User: The target is 50S ribosomal protein L29 from Coriobacteriia.

Target sequence: MSADSAEAATRLAAYDAFARDVRSELAQTGERMERLRSQGKVKSATYRQLFAIRSILRDIDRRLAERGL

Starting nanobody, numbered sequentially along the chain: QVQLQESGGGLVQAGGSLRLSCAASGRPISSRAMGWFRQAPGKEREFVAAISWDGGSTKYVDSVKGRFTISRDNSKNTVYLEMNSLKPEDTAVYYCGAGGSIGGIVWSPELVHYWGQGTQVTVSS

Here is the predicted structure of the unmutated complex.
């Protein structure tokens, strides 16, 4: 494998890891929000922060999906 | 993955000082909020101190204000907790925590995405 091909493979792996991380964190955030909801804590500061985090992750996920990723 | 490893714990007499370190590996923590938490036997893990990704904001639980200082050195991928004027009530396992890719200060365990293994701090009277 040439140096250029190895560099390209390394870059692709990093982009793939970024996309997976976004989706993993989105799922984890939703799970944590549901746990707080079941405890009646939807007005807590923690829940509000998770809500904002989920919104940002959803927007990033949408942008990935628009590019077929 | 981010792996976190705490060090610097130990036995110290009341009034003494310790400096905890949390070294990160796998991926950088330079874009993540970081925090210190502690857990005494039979108690839930509680917030101690937090620092924003750039070090521009810090937050402390009231019982440690003025005694503990959180800091970070992103070039060393490390977060610190300087603990002065230690009291027996500070005895606990201390955990380092890293937030996710998004968000601000990690002042609640529910905001932590990666945990360290913990380091024991014991303060004798």

Model: The structures and outcomes I describe are computed rather than measured, so real binding may differ.

User: Is the I102V variant a stronger binder?

Model: No, it is predicted to bind about as well. The binder's Ile102, in CDR3, rests on a hydrophobic patch formed by target Ile53, Ile56 and Leu57. Valine is one carbon shorter but reaches all three, which probably explains the tolerance. The starting design remains the parent.

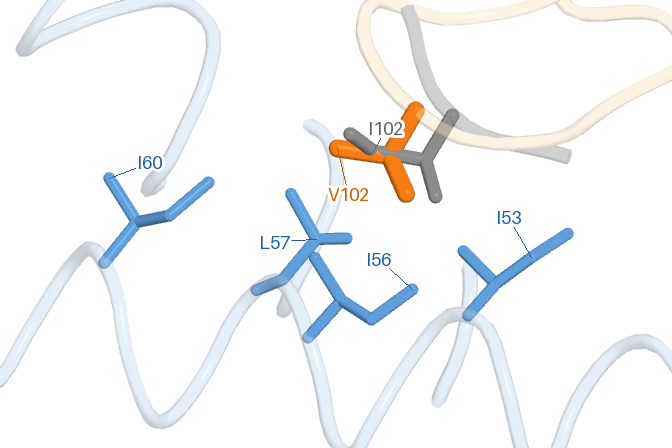
I102V beside target Ile53, Ile56, Leu57 and Ile60, with the old side chain gray, the new one orange and target residues blue. Each close-up shows one of several predicted models, with close polar atoms joined by dashes; a bond that most other predictions lack is treated as absent in the text.

User: Is the effect of W107Y+H113L on affinity positive, negative, or null?

Model: Positive, as predicted. In CDR3, Trp107 lies against target Ala45 and Thr46 and hydrogen-bonds to Gln49. Tyrosine keeps that bond and trades the packing for a hydrogen bond to the Ala45 backbone, while binder Ser108 settles against Thr46. Leu113 extends histidine's contact with target Glu25 to Gln28. Either mutation could be responsible, and this candidate becomes the parent.

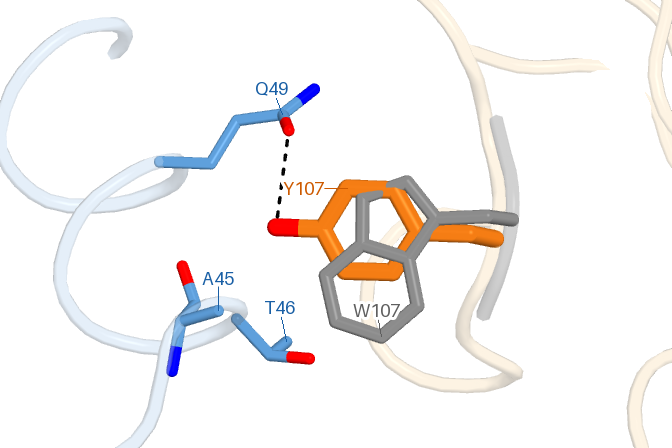
W107Y with target Ala45, Thr46 and Gln49.

User: What would you expect from R27G+L113M?

Model: Expect roughly unchanged binding. Glycine removes the salt bridge from CDR1 Arg27 to target Asp21, but the binder's Arg32 picks up that partner. The longer Met113 keeps target Glu25 and Gln28 and also reaches the target's own Arg32. Gains and losses may cancel, and the parent stays.

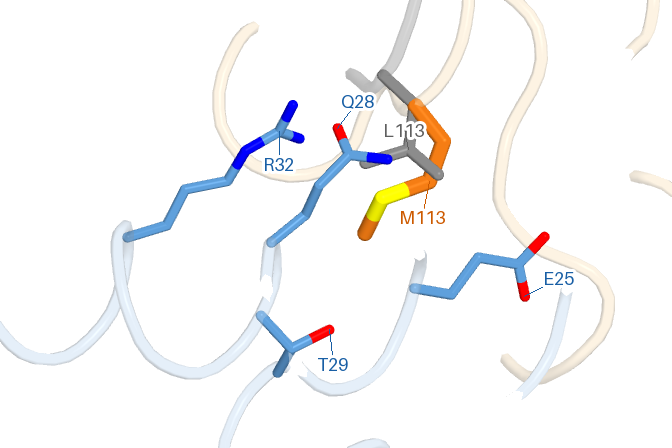
L113M with target Glu25, Gln28, Thr29 and Arg32.

User: Would you expect R32Y+G104N to destabilise the complex?

Model: Yes, the complex is predicted to be less stable. The binder's Arg32, in CDR1, forms a salt bridge with target Glu25, which uncharged tyrosine only grazes. In CDR3, Gly104 brushes target Gln49, and asparagine finds no lasting contact. The lost charge pair is a plausible cause, though the mutations come together. Neither is kept.

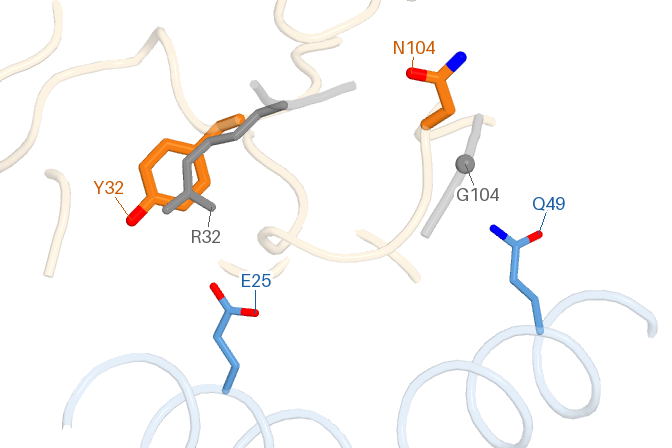
R32Y+G104N with target Glu25 and Gln49.

User: Is I102E+G104L likely to strengthen binding?

Model: Yes, stronger binding is predicted. Leu104 adds a hydrophobic side chain where glycine has none, covering target Gln49, Ala52, Ile53 and Ile56. Glu102 still lies on Ile53, Ile56 and Leu57, presumably through its carbon stem, although its charge sits near target Glu25.

Elsewhere, binder Arg27 packs against target Asp21, binder Arg32 gains a salt bridge to it, and binder Tyr114 hydrogen-bonds to Glu25. Tyr107 loses its bond to Gln49, and Ser108 leaves Thr46. Leucine's packing looks helpful, but the credit belongs to the pair, which carries forward in the new parent.

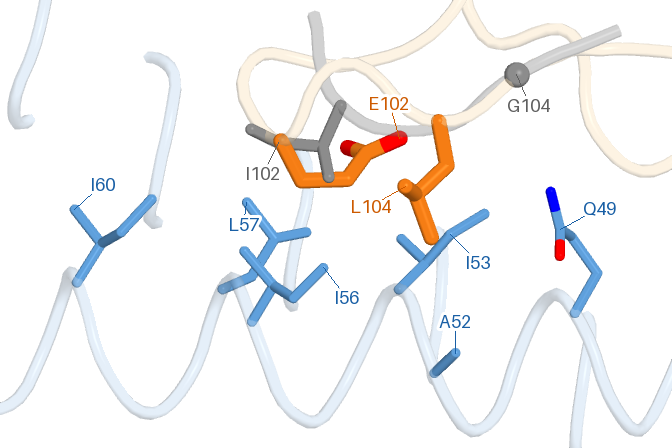
I102E+G104L with target Gln49, Ala52, Ile53, Ile56, Leu57 and Ile60.

User: Is the G100P+L104V variant a stronger binder?

Model: No, it is predicted to be much weaker. The shorter Val104 gives up leucine's packing and only skims target Gln49. Proline in place of CDR3 Gly100 reaches target Ile53, but neighbouring Ser101 loses its hydrogen bonds to target Glu25, perhaps because the ring constrains the loop. Binder Arg32 also lets go of Asp21. The parent stands.

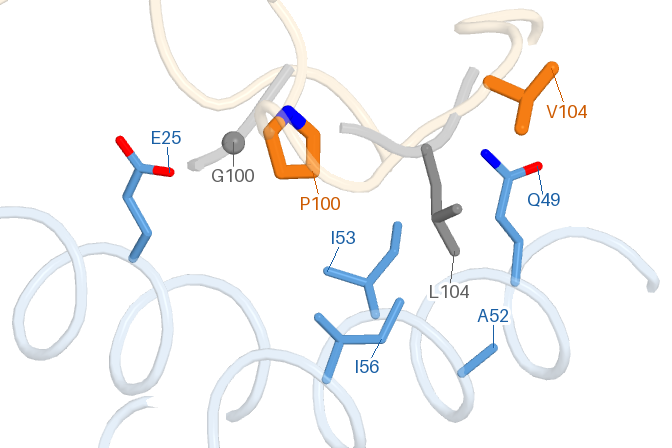
G100P+L104V with target Glu25, Gln49, Ala52, Ile53 and Ile56.

User: Is the effect of E110I+Y114A positive, negative, or null?

Model: Strongly negative in the prediction. In the parent's CDR3, Glu110 makes a backbone hydrogen bond with target Arg32, and Tyr114 both packs against and hydrogen-bonds to target Glu25. Alanine lacks the ring and hydroxyl, and isoleucine removes a negative charge near the arginine. The candidate cannot be placed reliably on the target, so the cause is uncertain, and it is dropped.

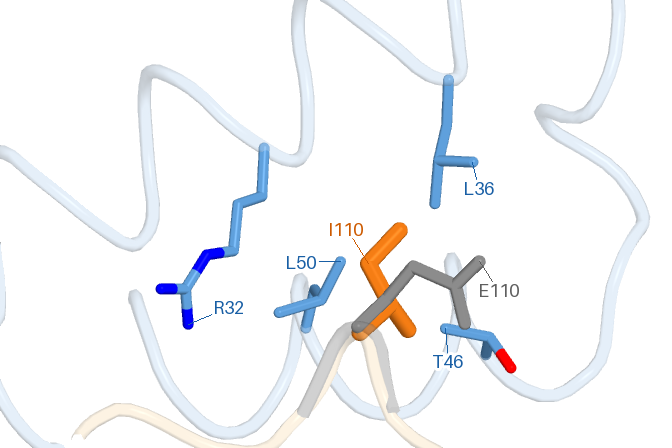
E110I laid onto the parent's pose, with target Arg32, Leu36, Thr46 and Leu50.

User: What would you expect if R27N+E102V were applied?

Model: Expect much weaker binding. Asn27 cannot replace arginine's salt bridge and hardly reaches target Asp21. Val102 still covers target Ile53, Ile56 and Leu57, yet binder Leu104 loses Gln49 and Ile53, and binder Arg32 loses Asp21. With neither CDR1 arginine pairing, Asp21 is left without a charged partner, which may contribute. The parent is retained.

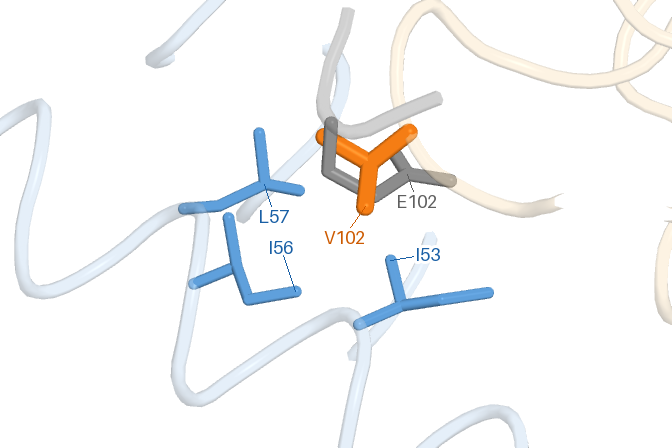
E102V with target Ile53, Ile56 and Leu57.

User: Would you expect E102P+V112T to destabilise the complex?

Model: Yes, it is predicted to be greatly destabilised. In CDR3, Thr112 preserves valine's backbone hydrogen bond with target Arg32. Pro102 keeps target Ile56 and Leu57 but loses Ile53. Binder Ser101 also loses a hydrogen bond to Glu25, Leu104 leaves Ile56, and the binder's Arg32 parts from Asp21. Proline may distort the loop, though threonine cannot be cleared. Neither carries forward.

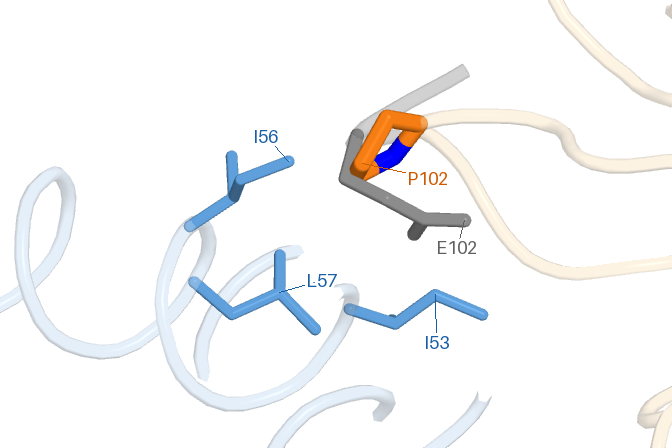
E102P with target Ile53, Ile56 and Leu57.

User: Is R32N likely to strengthen binding?

Model: No, it is predicted to weaken it. The binder's Arg32 bridges both target Asp21 and Glu25, whereas the short, neutral asparagine holds neither. Binder Arg27 gains a salt bridge to Glu25, apparently without making up the loss. This lone mutation suggests that the two acids favor a long, positive side chain here, so Arg32 stays.

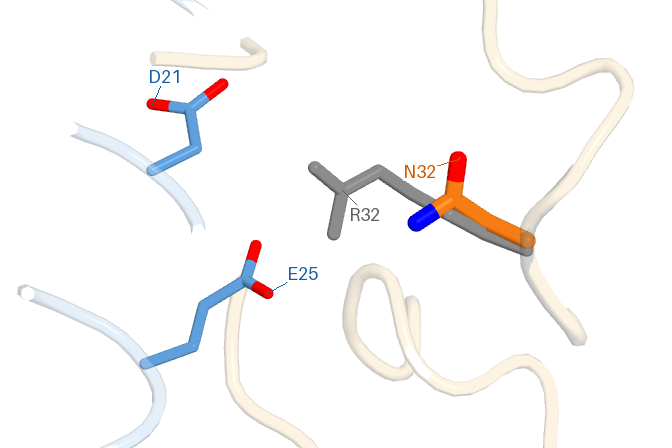
R32N with target Asp21 and Glu25.

User: Is the L111F+V112N variant a stronger binder?

Model: No, its predicted binding is far weaker. In CDR3, Phe111 touches the same target residues as leucine, Thr46, Gln49 and Leu50, and Asn112 keeps the backbone bond with target Arg32. However, the binder shifts: Leu104 comes off Gln49 and Ile53, and Ile105 loses its backbone hydrogen bond to Gln49. The ring may be too bulky, or asparagine may alter the loop. The parent is unchanged.

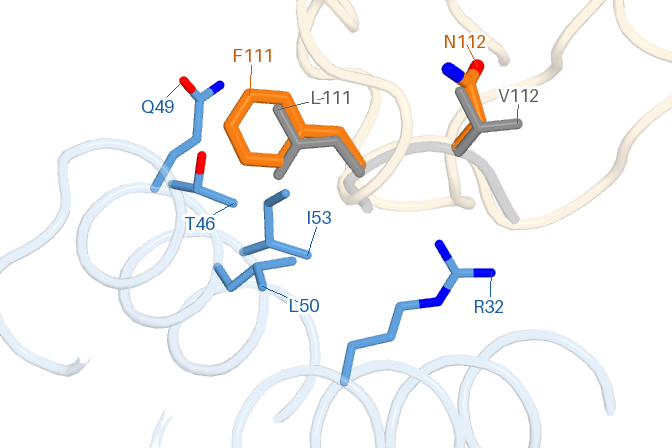
L111F+V112N with target Arg32, Thr46, Gln49, Leu50 and Ile53.

User: Is the effect of S101G+E102I positive, negative, or null?

Model: Negative, with a large predicted loss. Gly101 keeps the backbone hydrogen bond to target Glu25 but lacks serine's hydroxyl for the second bond. Ile102 restores the original residue on target Ile53, Ile56 and Leu57. Meanwhile, binder Arg32 loses Asp21 and Leu104 loses Gln49. The missing hydroxyl could matter, but either mutation may unsettle the loop, and both are discarded.

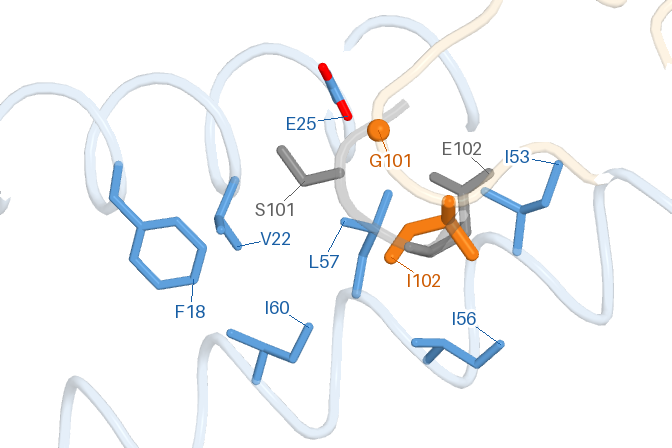
S101G+E102I with target Phe18, Val22, Glu25, Ile53, Ile56, Leu57 and Ile60.

User: What would you expect from R32K?

Model: Expect weaker binding. Lysine keeps the positive charge, yet it only brushes target Glu25 and forms neither salt bridge. Charge alone therefore seems insufficient: arginine's longer reach and broad guanidinium group probably let it span Asp21 and Glu25, which tyrosine and asparagine do not do either. The binder keeps Arg32.

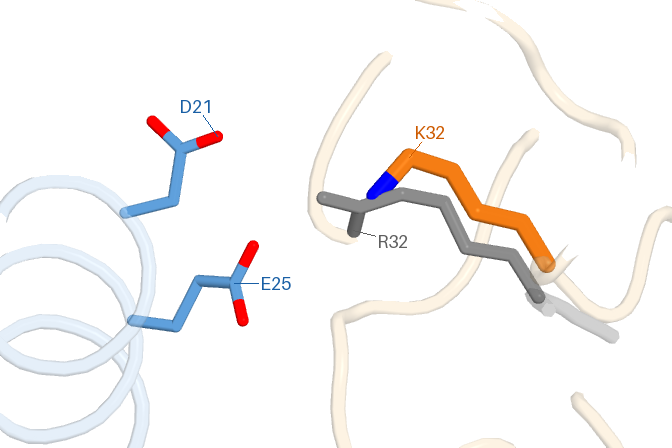
R32K with target Asp21 and Glu25.

User: Would you expect L104W+L113E to destabilise the complex?

Model: Yes, severe destabilisation is predicted. No trustworthy bound arrangement emerges, so I can only reason from the parent. Tryptophan may crowd the spot Leu104 fills against target Gln49, Ala52, Ile53 and Ile56. Leu113 lies on target Glu25, Gln28 and Arg32, where glutamate could be repelled by Glu25. Both leucines stay.

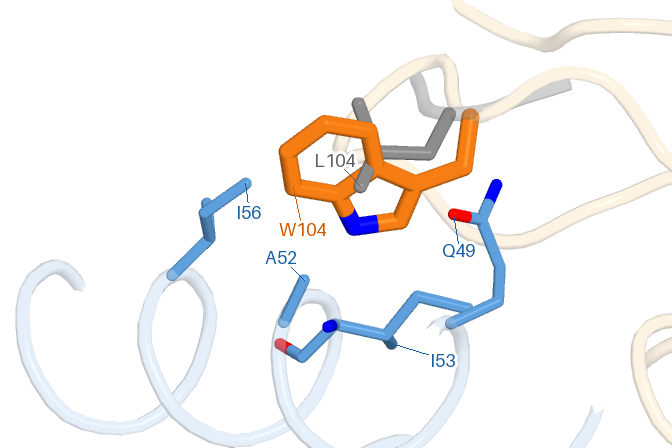
L104W laid onto the parent's pose, with target Gln49, Ala52, Ile53 and Ile56.

User: Is E102T likely to strengthen binding?

Model: No, weaker binding is predicted. Threonine removes the like charge near target Glu25, but it touches only Ile56 and Leu57, missing Ile53. Binder Leu104 also loses Ile56, Arg27 stops packing against Asp21, and Arg32 loses its bridge to that aspartate. The effect seems to spread beyond the mutated position, and Glu102 is kept.

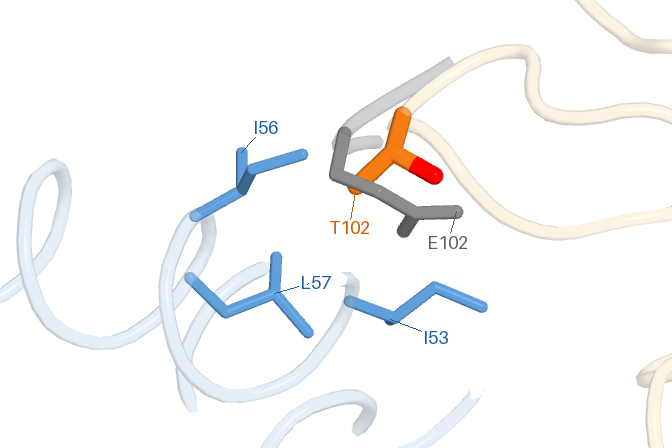
E102T with target Ile53, Ile56 and Leu57.

User: Is the E102M variant a stronger binder?

Model: No, it is predicted to be much weaker. Methionine would seem to suit a hydrophobic patch, yet it holds target Ile53 and Ile56 while losing Leu57. As in every candidate replacing Glu102, the bridge from binder Arg32 to target Asp21 disappears. Glutamate may help position that arginine, but the contacts do not really explain its advantage. The parent stays.

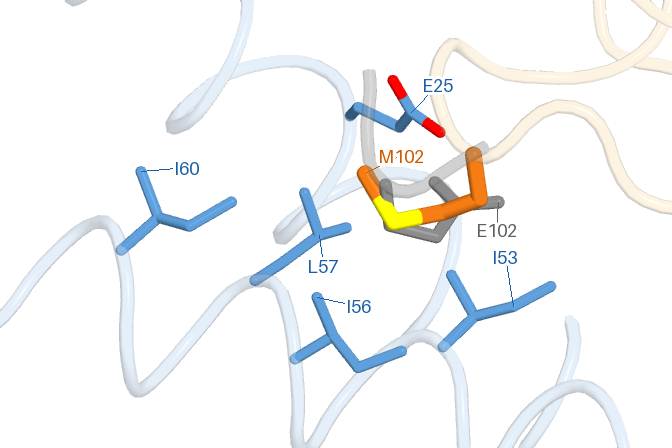
E102M with target Glu25, Ile53, Ile56, Leu57 and Ile60.

User: Is the effect of W53R positive, negative, or null?

Model: Positive, according to the prediction. The binder's position 53 is in CDR2, and neither tryptophan nor arginine makes a consistent contact with the target, so the contacts do not account for the gain. This candidate becomes the parent.

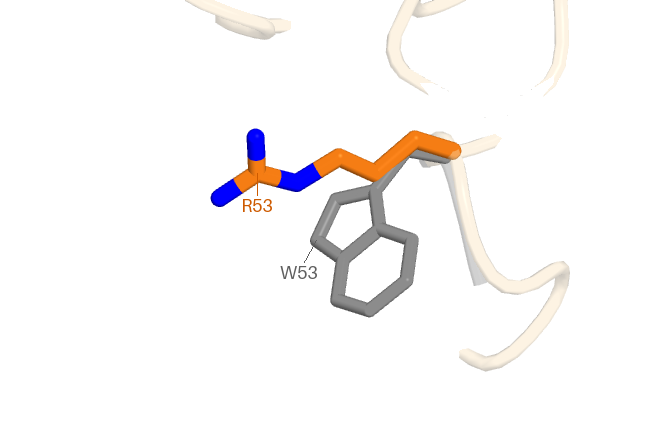
W53R, with no target residue close enough to be drawn.

User: Which design is best overall?

Model: That one, carrying W53R+I102E+G104L+W107Y+H113L. It is predicted to bind far better than the starting design, with a confidently modelled interface.

Its sequence is: QVQLQESGGGLVQAGGSLRLSCAASGRPISSRAMGWFRQAPGKEREFVAAISRDGGSTKYVDSVKGRFTISRDNSKNTVYLEMNSLKPEDTAVYYCGAGGSEGLIVYSPELVLYWGQGTQVTVSS

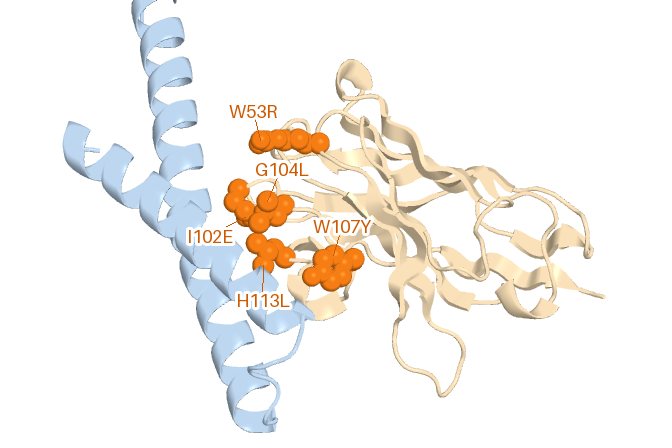
The final complex, with the target pale blue, the binder pale orange and side chains that differ from the start as orange spheres.

User: What does this target want from a binder?

Model: The predictions favor CDR3 lying across the target's helices, supported by CDR1 arginines. At the acidic patch, binder Arg32 spans target Asp21 and Glu25, and Arg27 also pairs with Asp21. Binder Ser101 and Tyr114 offer hydroxyls to Glu25, with Leu113 packing against Glu25 and Gln28.

On the hydrophobic face, they favor medium-sized aliphatic side chains: binder Leu104 on target Ala52, Ile53 and Ile56, and Leu111 on Thr46 and Leu50, both also touching Gln49. Alongside Leu104, glutamate is the preferred residue at 102 among those tried. Binder Ile105, Tyr107 and Ser108 hydrogen-bond to target Gln49, Ala45 and Thr46 respectively, while the backbones of Glu110 and Val112 hold target Arg32. Binder Arg53 is favored for reasons that remain unclear.

The clearest things to avoid are replacing binder Arg32, even with lysine, and exchanging Glu102 for threonine or methionine. Proline at 100 or 102, valine or tryptophan at 104, phenylalanine at 111, glutamate at 113, and loss of Ser101 or Tyr114 also look unfavorable, though each of those predictions involves a second mutation.